Client: The target is the HicB-like antitoxin of toxin-antitoxin system domain-containing protein.

Target sequence: MESLFTAVFQKTDKWWIAFVEELPGANAQGETIDEARENLKEAVELILEANRELSEREFAGKDVIREELKIAVS

Starting antibody Fv: VH: EVQLVESGAEVKKPGSSVKVSCKASGDTSDFYIISWVRQAPGQGLEWMGGILPLPGQTNYAQKFQGRVTITADESTSTAYMELSSLRSEDTAVYYCAREPPGGGVRGPGSTDMEVWGQGTTVTVSS VL: QSALTQPASVSGSLGQSVTISCTGSSSKNLGKRGVSWYQQHPGKAPNLMIYDTNRASGVSNRFSGSKSGNTASLTISGLQAEDEADYYCSSLGGFAETVFGGGTKLTVL

Structure prediction before any mutation:
């Protein structure tokens, strides 16, 4: 599953810093923009997994319906 | 070398607000996250939230959502944490801390609060 | 906050080694998220010791961090009196929050 997020990259003296506009707390850094991009992807994956883990724990044993939601954004 | 100096101790009444400052000095940068962590007497550490000063992106712990506001003034290298609707349970030492953005050398999902303020004691009593 | 479980206390004799554990929730692999360790002496701010498995600047090589599966560990070798303190682990939690463990009091005998 792929999602569209807006990544912003900024060069400092030594580091590229990166963050996702749509996901508070999603940030990363790297020595190159490519490294920062890959690290940011990993950070987003970890955040989304942690969010799912928390939700799964809250609804464990409850009768719920889960489905994939696709949103067309223009 | 970065140092973080916090504002002085506060005594507050229930229902009021407190605003703690955290001034960075030395080799300062707006590319580091400033986080706020509190510790009630005899208790553990509790993360409240943080700010990446440029672009000003904040993230708050769900427990404090709606009561905490974190801001930063880049011109003075100072971050602020304001906690409203104070209760006796908010009596604690409030620390600010500085950490780099995640990833790279730091590892994904790691928190690296490498520089801490001295702590600000806030006492909430009637 | 997501639970990070630490023992409430551990003890060790001068010169020996001690290991403090930090276990994430049973449903996930903590090893993917990186874990940091902080030392706190009474009345003082916490001090970063380990980030993921790396030693923070200026920290003695007597301190080491490791992780395996859903557990991270802080090992202190050659115990000294000054190592007596509270130790906290931290990691990423839901909504990109920083989660701290409950803390472990280390007593040096």
């Amino acid at each position: 599953m792929e999602s569209l997020f807006t990544a912003v990259f900024q060069k400092t003296d030594k580091w590229w810093i990166a963050f996702v506009e749509e996901l508070p707390g999603a940030n990363a850094q790297g020595e190159t923009i490519d490294e920062a991009r890959e690290n940011l992807k990993e950070a987003v994956e970890l955040i989304l997994e942690a969010n799912r883990e928390l939700s799964e724990r809250e609804f464990a044993g409850k009768d719920v319906i889960r489905e994939e939601l696709k949103i067309a954004v223009s | 070398e970065v140092q973080l100096v916090e504002s002085g101790a506060e005594v507050k009444k229930p229902g009021s607000s407190v605003k703690v400052s955290c001034k960075a000095s030395g080799d300062t940068s707006d590319f580091y996250i400033i986080s706020w962590v509190r510790q009630a007497p005899g208790q553990g550490l509790e993360w409240m939230g943080g700010i990446l000063p440029l672009p000003g992106q904040t993230n708050y712990a769900q427990k404090f959502q709606g009561r905490v506001t974190i801001t930063a003034d880049e011109s003075t290298s100072t971050a602020y944490m304001e906690l409203s609707s104070l209760r006796s349970e908010d009596t604690a030492v409030y620390y600010c801390a500085r950490e780099p953005p995640g990833g790279g050398v730091r590892g994904p999902g790691s928190t690296d609060m490498e520089v801490w303020g001295q702590g600000t004691t806030v006492t909430v009593s009637s | 906050q997501s639970a990070l479980t630490q023992p409430a206390s551990v003890s060790g004799s001068l010169g020996q080694s001690v290991t403090i554990s930090c276990t994430g929730s049973s449903s996930k692999n903590l090893g993917k998220r990186g874990v940091s360790w902080y030392q706190q002496h009474p009345g003082k701010a916490p001090n970063l010791m380990i980030y993921d498995t790396n030693r923070a600047s200026g920290v003695s090589n007597r301190f080491s961090g490791s992780k395996s599966g859903n557990t991270a560990s802080l090992t202190i070798s050659g115990l000294q009196a000054e190592d007596e303190a509270d130790y906290y682990c931290s990691s990423l939690g839901g909504f990109a929050e920083t989660v701290f463990g409950g803390g472990t009091k280390l007593t040096v005998l």

Consultant: All structures and outcomes here come from a structure prediction model rather than measurement, so real binding may differ.

Client: Numbering is sequential along each chain, with H: and L: marking the antibody's heavy and light chains and target residues unprefixed. What do H:Pro108Arg in CDR-H3 and L:Phe95Gly in CDR-L3 do together?

Consultant: Computed binding goes up, and both enter the working design. The proline rests against Glu42, whereas arginine only grazes Glu42 and Leu46. Glycine gives up the phenylalanine's packing on Leu54 but keeps the backbone hydrogen bond to Asn51, and H:Pro101 gains contact with Ile17. These contacts don't clearly explain the gain, and neither swap can take sole credit.

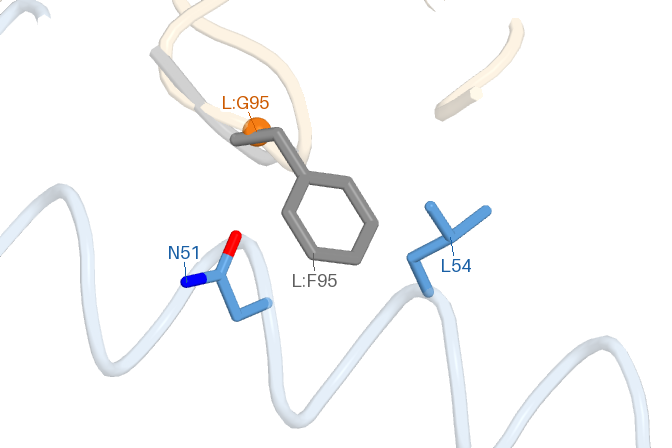
L:Phe95Gly beside Asn51 and Leu54, with the old side chain gray, the new residue orange and target residues blue. Each close-up shows one of several predicted models, with close polar atoms joined by dashes; the discussion ignores those that don't recur across predictions.

Client: What about L:Lys32Arg in CDR-L1?

Consultant: It is computed to be favorable and is kept. Lysine only skims Glu45, Leu46 and Glu49 on a target helix. Arginine forms salt bridges with both glutamates and packs against Leu46, perhaps helped by its longer reach and broad, charged tip.

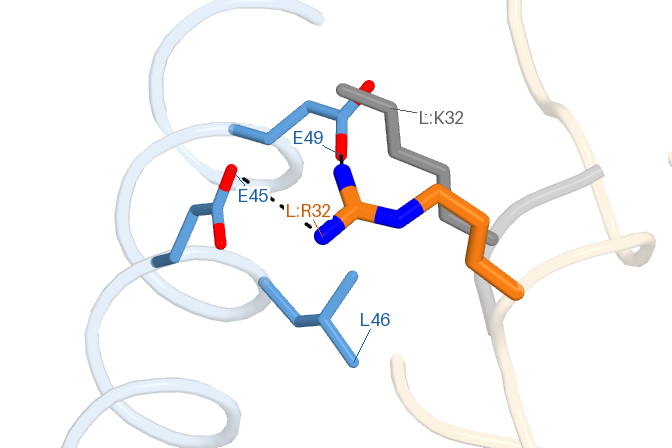
L:Lys32Arg with Glu45, Leu46 and Glu49.

Client: And L:Arg32Tyr at the same spot?

Consultant: Computed binding is about level, so arginine stays. Tyrosine loses the salt bridges but lies against Leu46 and Glu49, while H:Gly102 gains a backbone-to-backbone hydrogen bond with Asn27. Packing on Leu46, which arginine and tyrosine share, may matter more than charge.

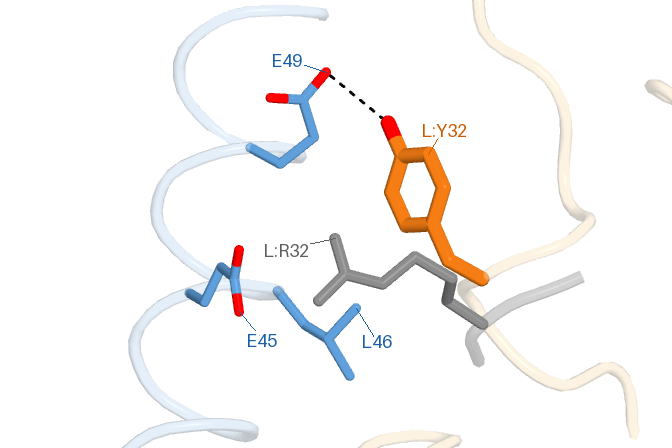
L:Arg32Tyr with Glu45, Leu46 and Glu49.

Client: How does H:Gly109Ser in CDR-H3 fare?

Consultant: It is computed to be roughly neutral, and glycine remains. Glycine has no lasting target contact here, and serine merely brushes Trp15 and Gln29. L:Arg33 picks up Leu46, with no evident benefit.

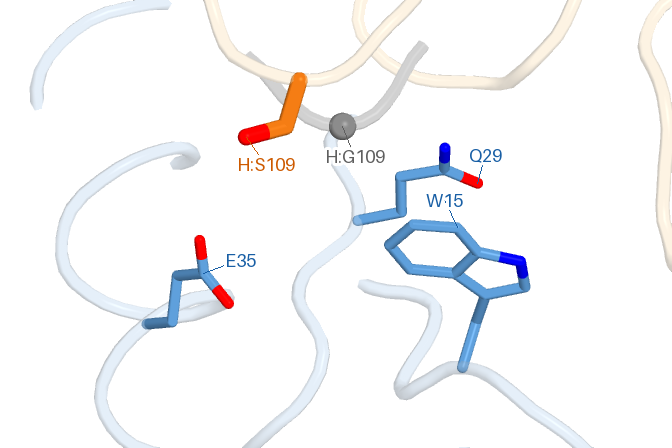
H:Gly109Ser with Trp15, Gln29 and Glu35.

Client: What happens with L:Leu92Trp in CDR-L3?

Consultant: Computed binding goes down sharply, so leucine is retained. It nestles against Leu46 and Ile47, a hydrophobic patch on the helix. With tryptophan the complex cannot be modelled reliably, leaving no new contacts to read. The double ring may simply be too large.

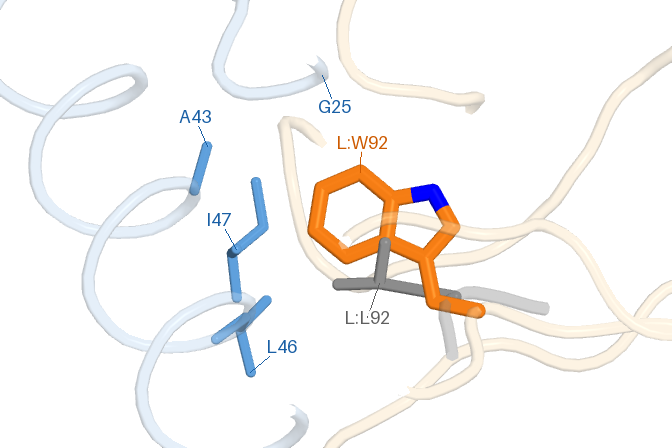
L:Leu92Trp with Gly25, Ala43, Leu46 and Ile47.

Client: The next round is H:Asn59Trp in CDR-H2.

Consultant: Computed binding goes up, and tryptophan joins the working design. Both residues sit against Pro24 and Gly25 in a target loop, but a broad ring plausibly covers the proline and the exposed backbone better. Elsewhere, L:Ser26 comes to touch Glu53.

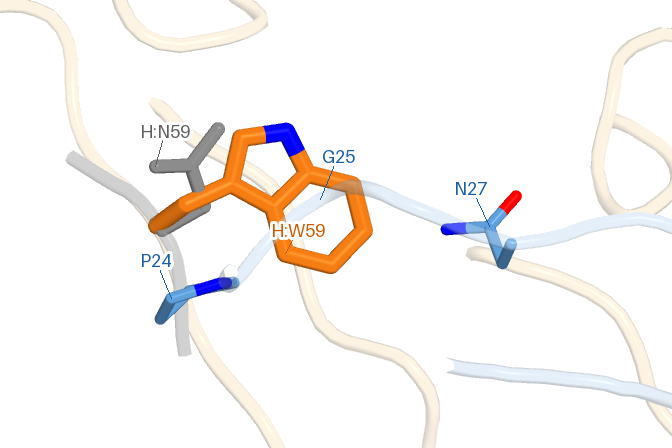
H:Asn59Trp with Pro24, Gly25 and Asn27.

Client: What does H:Arg108Gln do?

Consultant: It leaves computed binding about the same and is not adopted. Glutamine, like arginine, hardly reaches Glu42 and Leu46, which suggests that the positive charge contributes little.

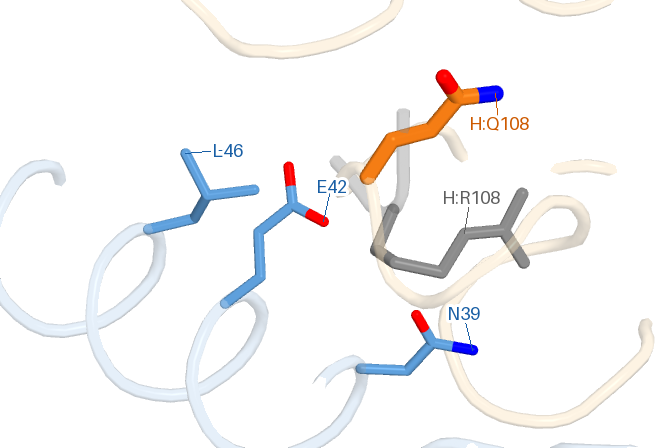
H:Arg108Gln with Asn39, Glu42 and Leu46.

Client: And H:Trp59Asn combined with L:Ala96Glu in CDR-L3?

Consultant: The pair is computed to be strongly unfavorable and is discarded. Beforehand, tryptophan covers Pro24 and Gly25, and alanine fits against Gly25 and Ile47; afterward, no trustworthy arrangement emerges. Returning to asparagine undoes an earlier gain, and glutamate may force a charge into a tight, nonpolar spot, but this round cannot divide the blame.

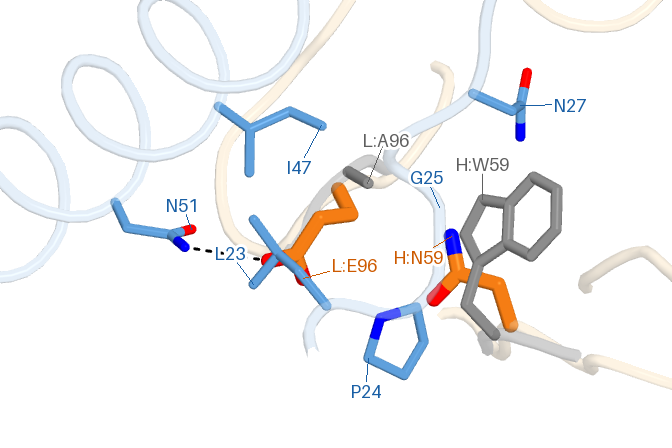
L:Ala96Glu and H:Trp59Asn with target residues including Pro24, Gly25 and Ile47.

Client: How about L:Ala96Tyr alone?

Consultant: Computed binding goes down steeply, so alanine stays. Tyrosine keeps the Ile47 contact but loses Gly25, and L:Ser26 leaves Glu53. The space between the target's loop and helix probably suits a methyl group much better than a ring.

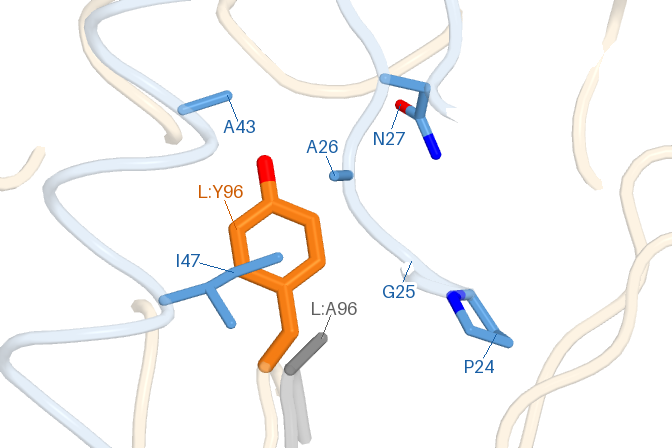
L:Ala96Tyr with target residues including Gly25, Ala43 and Ile47.

Client: What comes of H:Asp30Pro in CDR-H1?

Consultant: It is computed to be unfavorable and is dropped. Aspartate lightly touches Thr12, while proline has no steady partner. H:Phe31 gains Gln10, and L:Ser26 loses Glu53. These small changes explain little, though proline may constrain the loop awkwardly.

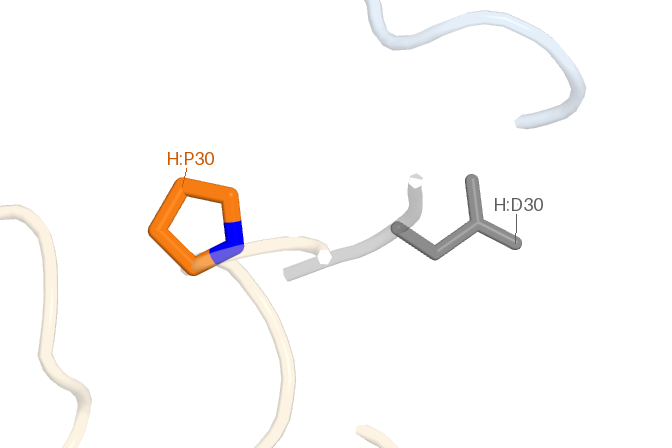
H:Asp30Pro, with the old binder laid onto the new pose and no target residue close enough to draw.

Client: And L:Ala96Ser?

Consultant: Computed binding holds roughly steady, and alanine is retained. Serine keeps Gly25 and trades the Ile47 packing for a hydrogen bond to the Pro24 backbone, consistent with a site that needs something small. The L:Ser26 contact with Glu53 disappears here too, so its loss is unlikely to explain the earlier drops.

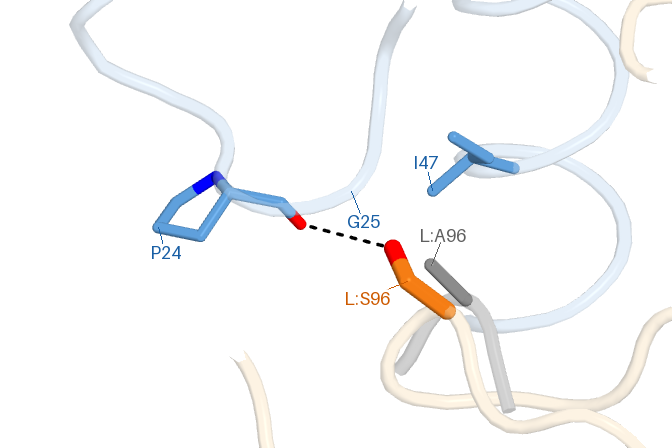
L:Ala96Ser with Pro24, Gly25 and Ile47.

Client: What about H:Arg108Ser?

Consultant: That is computed to be about neutral, so arginine remains. Serine lacks even the faint contacts with Glu42 and Leu46, while L:Arg33 gains Leu46 and L:Ser26 loses Glu53. With arginine, glutamine and serine performing alike, this side chain seems to carry little of the interface.

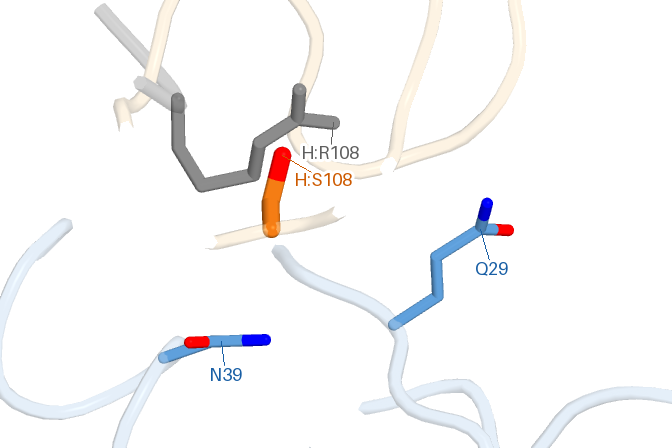
H:Arg108Ser with Gln29 and Asn39, the old binder laid onto the new pose.

Client: How does H:Leu52Phe in CDR-H2 turn out?

Consultant: Computed binding goes up, and the swap is carried forward. Leucine contacts Phe19; phenylalanine reaches both Phe19 and Asn27, so its flat ring may cover these strands better. Elsewhere, H:Leu54 meets Ile17, H:Val105 meets Ala43, and the H:Gly109 backbone hydrogen bonds to Gln29. L:Ser25 loses its hydrogen bond to Arg57 and L:Ser26 its Glu53 contact, so the gain may reflect a wider settling of the interface.

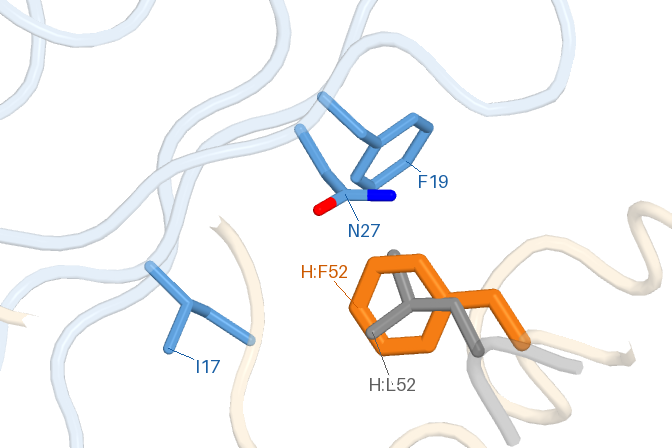
H:Leu52Phe with Ile17, Phe19 and Asn27.

Client: And H:Pro55Leu in the same loop?

Consultant: This swap is computed to be unfavorable, so proline stays. Either residue contacts Phe19, but the new links from H:Val105 to Ala43 and H:Gly109 to Gln29 vanish, even as H:Pro101 reaches Gln29. Proline may hold a loop shape that supports the wider fit.

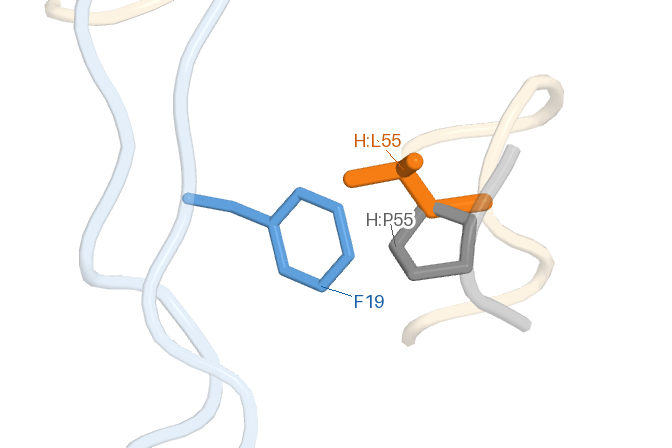
H:Pro55Leu with Phe19.

Client: What does H:Gly102Gln do in CDR-H3?

Consultant: Computed binding goes down, and the working design keeps glycine, whose backbone hydrogen bonds to Asn27. Glutamine adds packing and further backbone bonding there, but the antibody shifts. Despite other new contacts, H:Pro101 loses Ile17, H:Val105 loses Ala43 and H:Gly109 loses Gln29. Making room for a side chain apparently costs more than it returns.

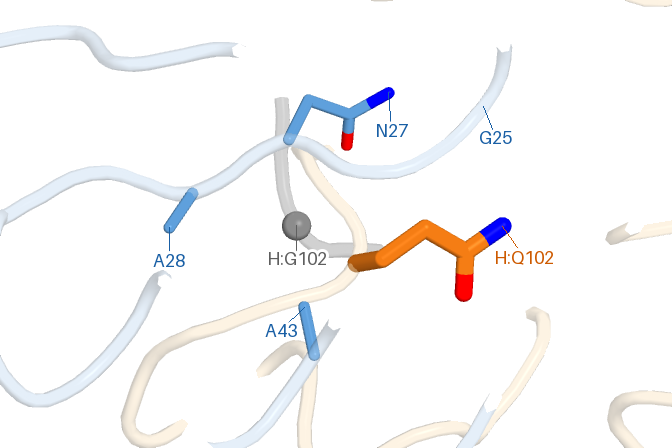
H:Gly102Gln with Gly25, Asn27, Ala28 and Ala43.

Client: And H:Gly102Phe together with L:Gly94Arg in CDR-L3?

Consultant: They are computed to be highly unfavorable, and neither is kept. Phenylalanine retains the backbone bond to Asn27 and adds Ala43, Leu46 and Ile47. Where L:Gly94 only grazes Ala50 and Asn51, arginine packs against Leu54, bonds to its backbone and forms a salt bridge with Glu58. Yet the antibody moves, and although contacts form elsewhere, H:Phe31 and H:Pro101 leave Ile17 and H:Val105 leaves Ala43. That displacement may be the cost, though neither swap is isolated.

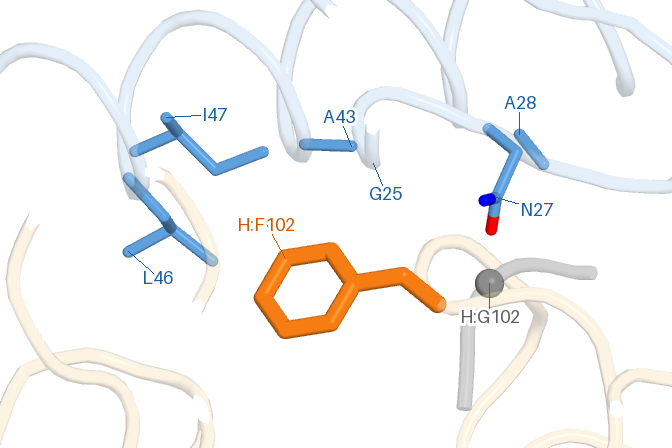
H:Gly102Phe with target residues including Asn27, Ala43, Leu46 and Ile47.

Client: Which design comes out best overall?

Consultant: The one carrying H:Leu52Phe, H:Asn59Trp, H:Pro108Arg, L:Lys32Arg and L:Phe95Gly. Its computed binding is far better than the start's, and its interface is predicted with confidence.

Its sequence: VH: EVQLVESGAEVKKPGSSVKVSCKASGDTSDFYIISWVRQAPGQGLEWMGGIFPLPGQTWYAQKFQGRVTITADESTSTAYMELSSLRSEDTAVYYCAREPPGGGVRGRGSTDMEVWGQGTTVTVSS VL: QSALTQPASVSGSLGQSVTISCTGSSSKNLGRRGVSWYQQHPGKAPNLMIYDTNRASGVSNRFSGSKSGNTASLTISGLQAEDEADYYCSSLGGGAETVFGGGTKLTVL

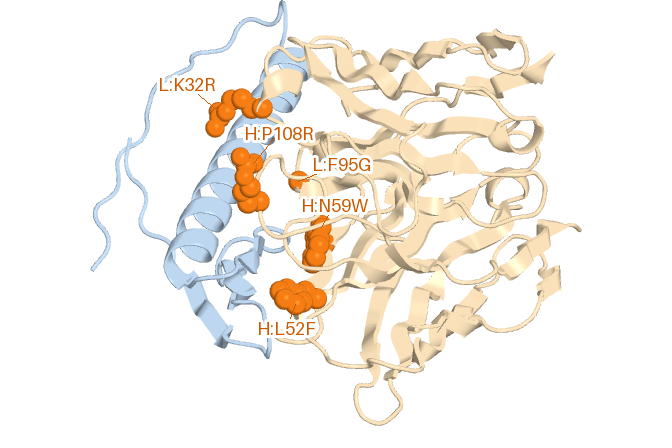
The whole final complex, with the target pale blue, the binder pale orange and side chains that differ from the start as orange spheres.

Client: So what does this target want from a binder?

Consultant: On the strands and adjoining loop, the predictions favor aromatic and nonpolar cover: H:Phe52 on Phe19 and Asn27, H:Pro55 on Phe19, H:Trp59 on Pro24 and Gly25, and H:Phe31, H:Leu54 and H:Pro101 around Ile17. Hydrogen bonds link H:Gln57 to the Val20 backbone, and the CDR-H3 backbone to Asn27 and Gln29.

Along the helix, they favor leucine at L:92 against Leu46 and Ile47, and arginine or tyrosine at L:32 reaching Leu46. In the best design, H:Arg106, L:Arg32 and L:Arg33 pair with Glu42, Glu45 and Glu53 respectively, while H:108 tolerates several polar side chains.

They also favor staying small, with alanine or serine at L:96 and glycine at H:102. They disfavor tryptophan at L:92, tyrosine at L:96, proline at H:30 and leucine at H:55, along with bulk that wins local contacts while displacing the rest of the interface.